Q: What is the target?

A: It is a DUF3757 domain-containing protein from Pseudomonas, possibly just one domain of it. The site is a set of strands and neighbouring loops that mix hydrophobic and charged side chains.

Q: The target sequence is: MRTLAHSLPLGTGLKATWVPLLLASLIACTTGTHLPNAIGMCPGVRSIEQVKQQEGYSYYAISPGGGWSGENPQAQEHYLKGLVFESAAILTVAQSPTRPEYHFVACDYVGPEPLAFLRLAKHFPDRPRAVGPNWTAQDYCEADSVEECQFTVLNPLP

The starting binder, a nanobody, is: QVQLQESGGGLVQAGGSLRLSCKASGIIILFLIITWYRQAPGKERELVALIPFKRRTYTVDSVKGRFTISRDNVQNTVYLEMNNLKPEDTAVYYCNAKFDVDEFQYWGQGTQVTVSS

Co-folded model of the target and the binder:
């Protein structure tokens, strides 16, 4: 994104002035904030932390990549220990008059109690791509581990 | 664009049964957390039942054993089957759907259930 391109008039191999870069502009220098695509996955249960709320708990994970959050107003403190990863989905919510289109990954976890469920979500500026054979054509992945529901994060920010 | 439409309400005598439907359009309900709420006149809206994903279900104690929530992914519809209805079940029933816990919810317009004694 930050490409320093000084549009200087030609130069010609001008030696003199404060345009020492006329010839240096032949150096292809990519000053990239564009990173290669990265592999993402849902947070492992051991990386999920909880915060008591007025009702229930909120949840977050700072790895992998940060920005995972969710809540369960019906949760009790001990539910987190029993959560197991169940599924991931890649979703796009179409734009509406009040908001632009956005993309997110939803990571679903369940525990033994009837209300021990959790969805963590993370938003992405570009729709992630499913990676691997466990994804359906509808971008839904049920698996025993988060590593089996990987996705590509497009154009990640530094 | 996403719309939820409740149906199946009406007037029924105590001890009777009704089946409420919440049909979604513009979205596939497989990915939604669906909750039924109800609101009686002059009271706050209260949770009745929810189906977070797959086949997990929950109903509150006051309706446990009488109400059952279920999902039909082919018809894109969530049902609330209500049996042994009591006058205190009289309320407007709403379905609610969430994708993302923190951002957007969708609500139906509600369906009236009236249980006469």
């Amino acid at each position: 994104m930050r490409t320093l391109a000084h549009s200087l008039p030609l130069g010609t191999g001008l030696k003199a002035t404060w345009v020492p870069l006329l010839l240096a502009s032949l150096i292809a220098c990519t000053t990239g904030t564009h990173l290669p695509n990265a592999i993402g996955m849902c947070p492992g249960v051991r990386s999920i932390e909880q915060v008591k709320q007025q009702e229930g708990y909120s949840y977050y994970a700072i790895s992998p990549g940060g920005g995972w959050s969710g809540e369960n107003p019906q949760a009790q403190e001990h539910y987190l220990k029993g959560l197991v990863f169940e599924s991931a989905a890649i979703l796009t919510v179409a734009q509406s008059p009040t908001r632009p289109e956005y993309h997110f990954v939803a990571c679903d976890y369940v525990g033994p109690e009837p209300l021990a469920f959790l969805r963590l979500a993370k938003h992405f500026p570009d729709r992630p791509r499913a990676v691997g054979p466990n994804w359906t054509a509808q971008d839904y992945c049920e698996a025993d581990s988060v590593e089996e529901c990987q996705f590509t994060v497009l154009n990640p920010l530094p | 664009q996403v719309q939820l439409q409740e149906s199946g309400g009406g007037l029924v005598q105590a001890g009777g049964s009704l089946r409420l439907s919440c049909k979604a359009s513009g979205i596939i309900i497989l990915f939604l957390i669906i909750t039924w709420y109800r609101q009686a006149p002059g009271k706050e809206r209260e949770l009745v039942a929810l189906i977070p994903f797959k086949r997990r279900t929950y109903t509150v104690d006051s309706v446990k054993g009488r109400f059952t929530i279920s999902r039909d992914n082919v018809q894109n519809t969530v049902y609330l089957e209500m049996n042994n209805l009591k006058p205190e079940d009289t309320a407007v029933y709403y379905c609610n759907a969430k994708f993302d816990v923190d951002e957007f919810q969708y609500w139906g317009q509600g369906t009236q259930v009236t249980v006469s004694s």

How should I read the answers?

A: All structures and effects on binding here are inferred by computation, not observed. Numbering runs sequentially along each chain, without an antibody scheme. Each step mutates the parent sequence, the best design so far, and is compared with it.

Q: Binder Pro52, in CDR2, rests against target Phe117. What does p.Pro52Leu do?

A: It is predicted to impair binding. Leucine still meets Phe117, but binder Phe53 loses that ring. Proline's rigidity may help shape the loop.

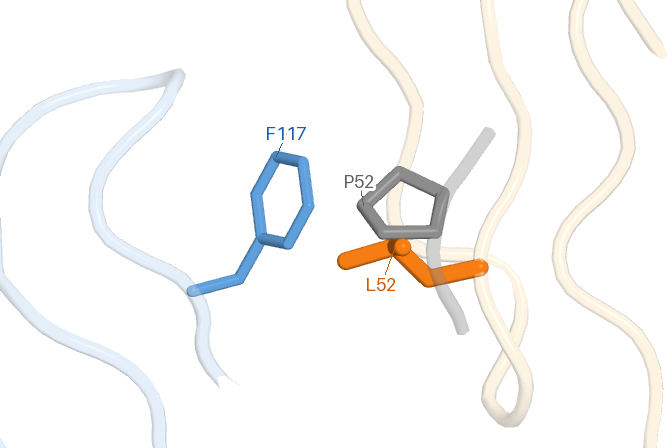
p.Pro52Leu beside target Phe117, with the old side chain gray, the new one orange and target residues blue. Here and below, any dashes link polar atoms that lie close in one sampled model; the text goes by what most predictions agree on, which may be fewer bonds.

Q: And p.Pro52Glu, at the same Phe117 contact?

A: Predicted affinity is lower. The complex cannot be placed reliably, so any explanation is tentative, but a carboxylate is a poor partner for an aromatic face.

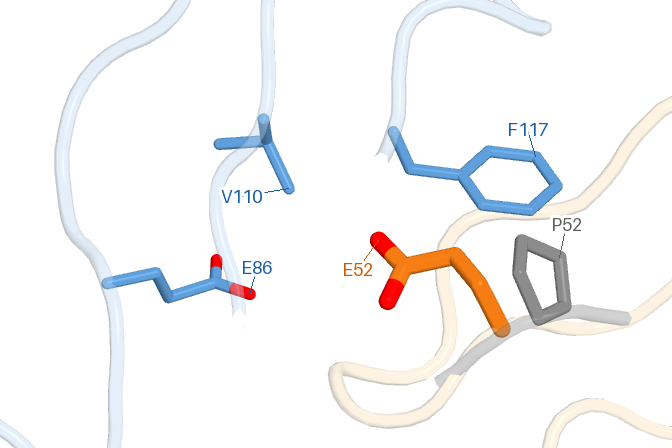
p.Pro52Glu with target Glu86, Val110 and Phe117.

Q: Binder Asp100, in CDR3, hydrogen-bonds to target His123. What about p.Asp100Ser?

A: Predicted affinity is about the same, and the parent sequence stays. Serine lies against target Arg119, which binder Val101 stops touching. The His123 bond seems dispensable.

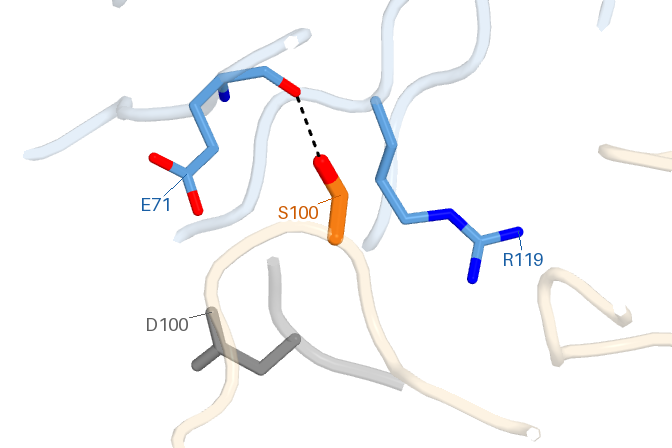
p.Asp100Ser with target Glu71 and Arg119, the old binder overlaid on the new pose.

Q: Binder Arg56, in CDR2, hydrogen-bonds to the backbone of target Gly111, Glu113 and Pro114, while binder Asp102, in CDR3, sits near like-charged target Glu71. What follows from p.Arg56Lys+p.Asp102Glu?

A: The pair is predicted to impair binding. Lys56 only grazes target Pro112 and Glu102 has no lasting partner, although binder Ile33 reaches target Phe117. Losing the backbone bonds may matter, but neither mutation is isolated.

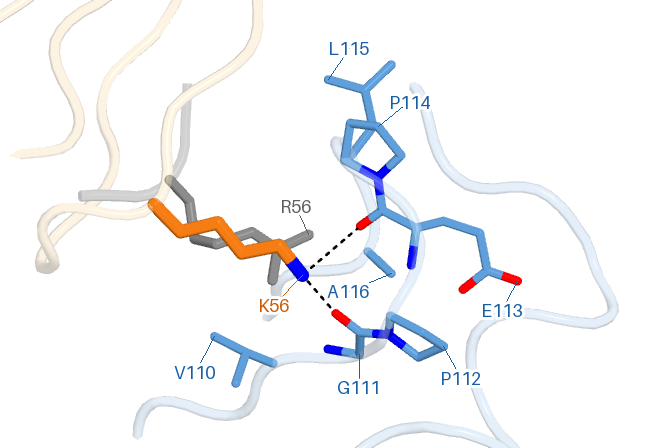
p.Arg56Lys beside the target stretch from Val110 to Ala116.

Q: Next is p.Ile33Lys+p.Arg56Gln. In the parent sequence, Ile33 of CDR1 has no stable target contact, and Arg56 makes those backbone bonds.

A: Predicted affinity is higher, and both mutations carry forward. Lys33 lies against target Phe117, and Gln56 keeps a bond to the target's Gly111 backbone, while binder Phe53 leaves target Val110 and Phe117. Lysine's long, positively tipped chain can suit an aromatic ring, but the credit cannot be divided.

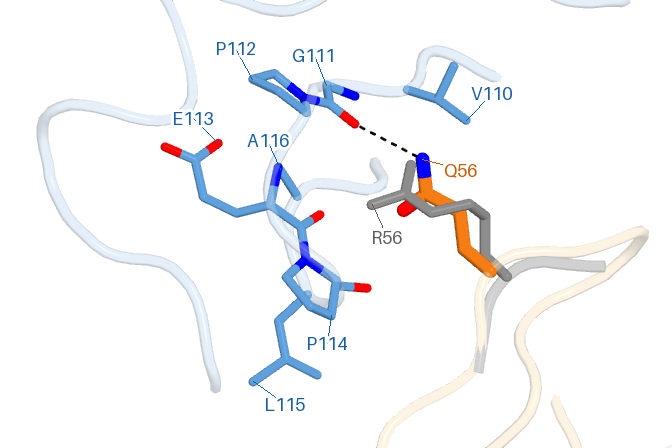
p.Arg56Gln beside the target stretch from Val110 to Ala116.

Q: Binder Phe99, in CDR3, contacts target Val93 and Phe104 and hydrogen-bonds to the backbone of target Arg119. How does p.Phe99Leu fare?

A: It is predicted to improve binding and joins the parent sequence. Leucine keeps the Phe104 contact and the backbone bond but gives up Val93. A smaller hydrophobic side chain may fit more comfortably, though the contacts alone do not explain the gain.

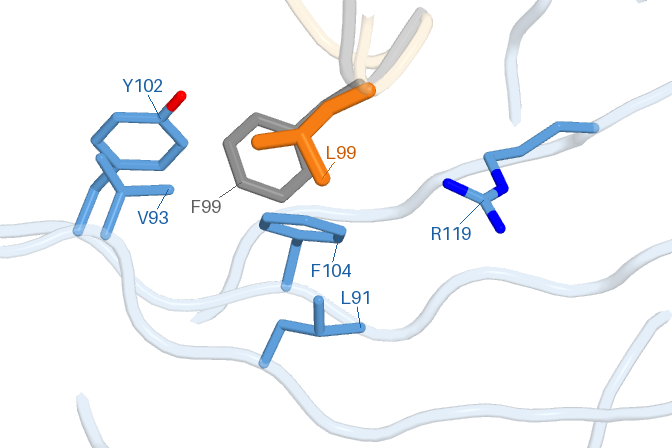
p.Phe99Leu among target Leu91, Val93, Tyr102, Phe104 and Arg119.

Q: Binder Phe31, in CDR1, nestles against target Ala89, Leu91 and Tyr140 and also bonds to the Arg119 backbone. What does p.Phe31Tyr do?

A: It lowers predicted affinity. Tyrosine adds a hydrogen bond to the target's Gln138 backbone and loses Tyr140, keeping the rest. The new bond may not repay the cost of fitting a hydroxyl into a largely hydrophobic spot.

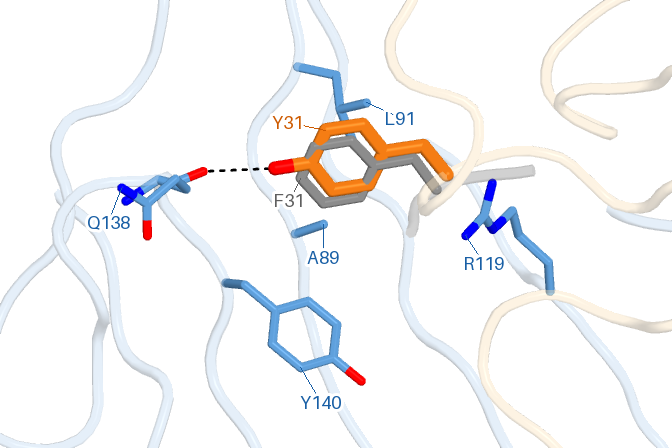
p.Phe31Tyr among target Ala89, Leu91, Arg119, Gln138 and Tyr140.

Q: Binder Asp102 now hydrogen-bonds to target Tyr102. What happens with p.Asp102Phe?

A: The mutation is predicted to impair binding. Phenylalanine cannot make that bond and only brushes target Glu71. Binder Val101 slips from target Phe104 and Ala121 toward Gly70. These losses apparently outweigh the gains, which include a salt bridge from binder Lys98 to Glu71.

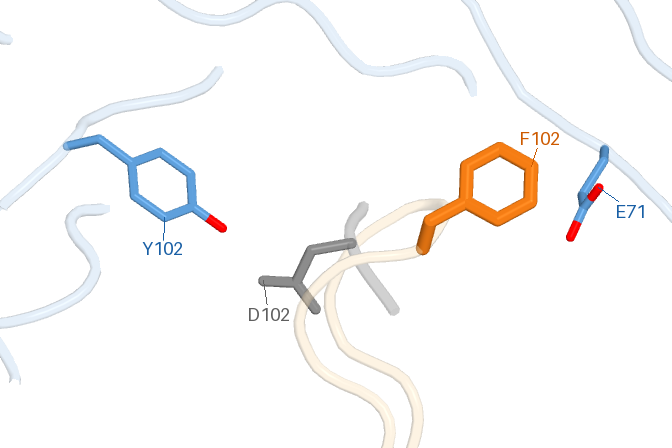
p.Asp102Phe with target Glu71 and Tyr102.

Q: Binder Phe53, in CDR2, now leans on target Asp108 and Arg119. What about p.Phe53Leu?

A: Predicted affinity is lower. Leucine keeps Asp108 but trades Arg119 for target Val110 and Phe117, and binder Lys54 loses target Tyr140. An aromatic ring probably suits arginine's flat, charged group better.

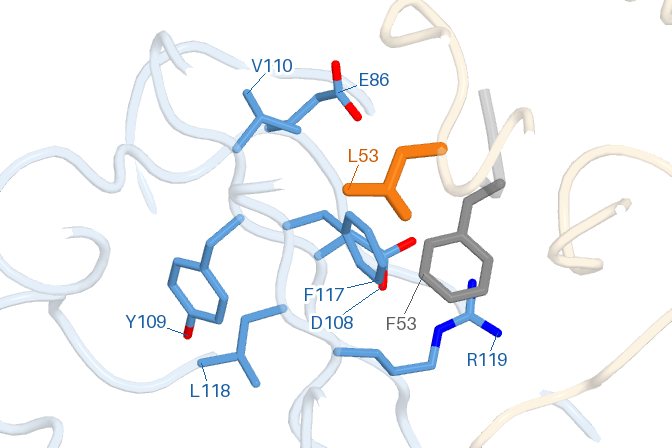
p.Phe53Leu with target Glu86, Asp108, Val110, Phe117 and Arg119.

Q: In CDR3, binder Asp100 now just skims target Arg119, and binder Glu103 has no persistent partner. What comes of p.Asp100Asn+p.Glu103Leu?

A: Together they are predicted to impair binding. Asn100 lightly touches target Glu71 and Arg119, Leu103 finds no partner, and binder Asp102 gains a salt bridge to target Arg99. These contacts do not account for the decline.

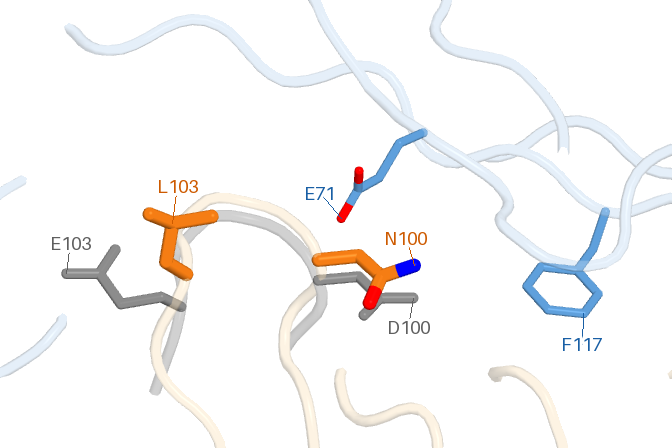
p.Asp100Asn+p.Glu103Leu with target Glu71 and Phe117.

Q: And p.Phe31Tyr+p.Glu103Leu, changing the binder ring against target Ala89, Leu91 and Tyr140 along with that unpartnered glutamate?

A: Predicted affinity is much lower. Tyr31 bonds to the target's Gln138 backbone and keeps Tyr140 this time, while Leu103 stays unengaged. Binder Val101 loses target Phe104 and Ala121, and Asp100 replaces Asp102 as the binder's partner for target Tyr102. The drop exceeds that with tyrosine alone, suggesting that Leu103 adds harm, perhaps by unsettling CDR3.

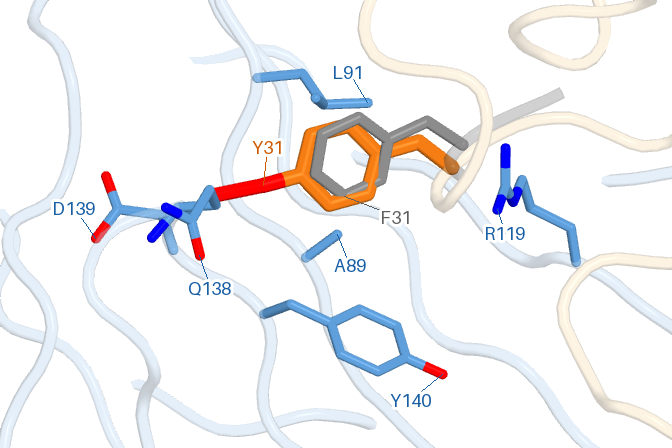
p.Phe31Tyr among target Ala89, Leu91, Arg119, Gln138 and Tyr140.

Q: Binder Pro52 still meets target Phe117. What does p.Pro52Leu do in the present parent sequence?

A: It is predicted to impair binding severely. Leucine retains Phe117, but binder Lys54 leaves target Tyr140 and touches Glu86. A neighbour is again disturbed, which fits a role for proline in shaping CDR2.

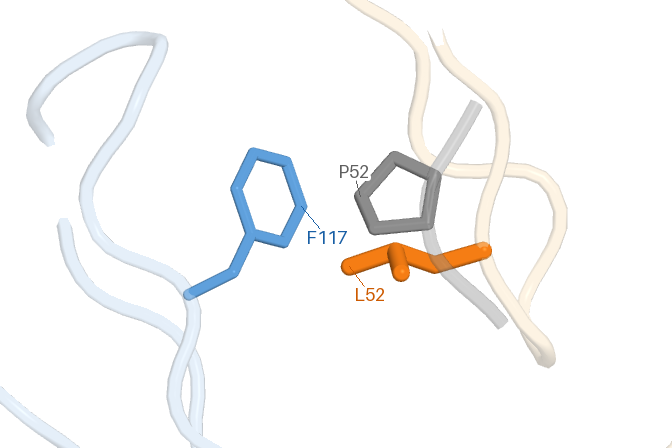
p.Pro52Leu beside target Phe117.

Q: Binder Leu30, in CDR1, lies against target Tyr140. How does p.Leu30Asp fare?

A: Predicted affinity falls, even though binder Asp102 gains a salt bridge to target Arg99. Asp30 holds no stable contact, probably because a short, charged side chain cannot cover the ring as leucine does.

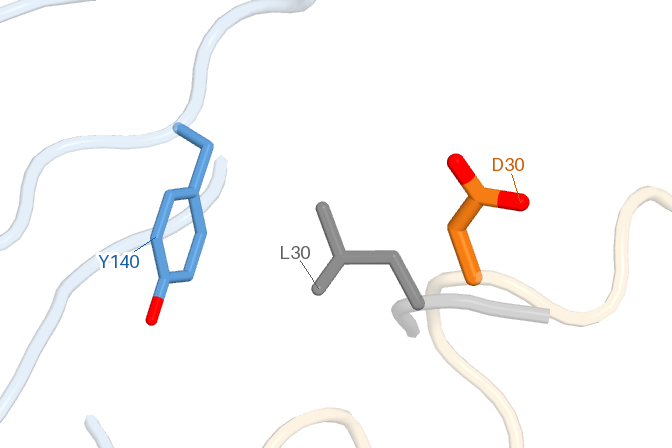
p.Leu30Asp beside target Tyr140.

Q: Consider p.Phe31Leu+p.Leu50Asn. Binder Phe31 sits against target Ala89, Leu91 and Tyr140, and binder Leu50, in CDR2, touches target Phe117.

A: Predicted affinity is far lower. The binder shifts position, and although Leu31 keeps the old contacts, Asn50 comes away from Phe117. So do binder Lys33 and Pro52, while Phe53 moves onto it. Disrupting this cluster is a plausible cause, but the smaller side chain at position 31 could also contribute.

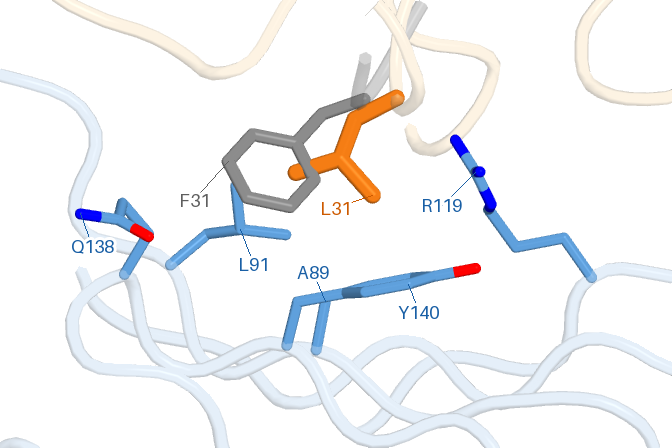
p.Phe31Leu among target Ala89, Leu91, Arg119, Gln138 and Tyr140.

Q: Binder Lys54, in CDR2, touches target Tyr140 and forms a salt bridge with target Glu142. What does p.Lys54Val do?

A: It is predicted to improve binding and is kept. Valine settles against target Glu86 and Val110, and binder Ile28 reaches target Gln138. Compact packing may be worth more here than a flexible lysine's salt bridge, especially since binder Arg55 pairs with Glu86 and Glu142 in this design.

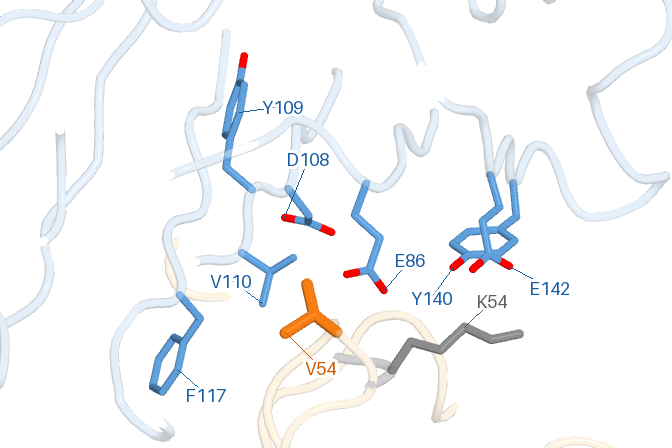
p.Lys54Val with target Glu86, Val110, Phe117, Tyr140 and Glu142.

Q: Which design is best overall?

A: The one carrying p.Ile33Lys+p.Lys54Val+p.Arg56Gln+p.Phe99Leu. Its predicted affinity is much higher than the starting binder's, and its interface is modelled with confidence.

Its sequence is: QVQLQESGGGLVQAGGSLRLSCKASGIIILFLKITWYRQAPGKERELVALIPFVRQTYTVDSVKGRFTISRDNVQNTVYLEMNNLKPEDTAVYYCNAKLDVDEFQYWGQGTQVTVSS

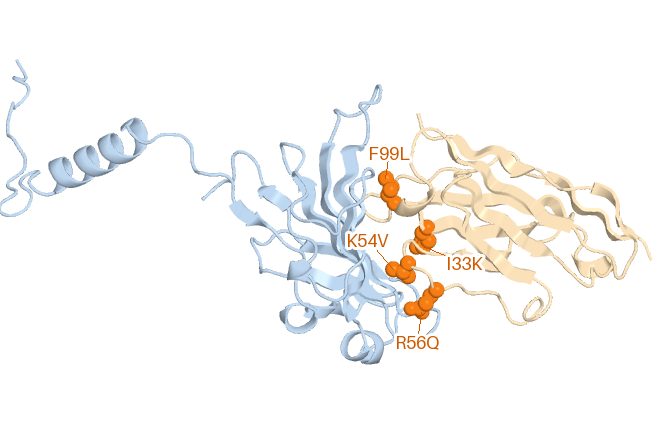
The final complex, with the target pale blue, the binder pale orange and the side chains that differ from the start as orange spheres.

Q: What does this target want from a binder?

A: The predictions favor hydrophobic cover over its aromatic residues. Binder Leu30 and Phe31 serve the patch around target Tyr140, while binder Leu50 and Pro52 meet target Phe117. Binder Lys33 joins them there, though it is only assessed together with Gln56, which bonds to the target's loop backbone.

Elsewhere on the binder, they favor an aromatic ring at 53 against target Arg119, compact valine at 54 beside target Val110, leucine at 99 against target Phe104, and a hydrogen-bonding residue such as aspartate at 102 for target Tyr102. Position 100 tolerates serine.

They argue against replacing the binder's Pro52, adding a hydroxyl at 31, or putting an acid at 30 or phenylalanine at 102. Asparagine at 50 and leucine at 103 also look unfavorable, though both appear only alongside other mutations.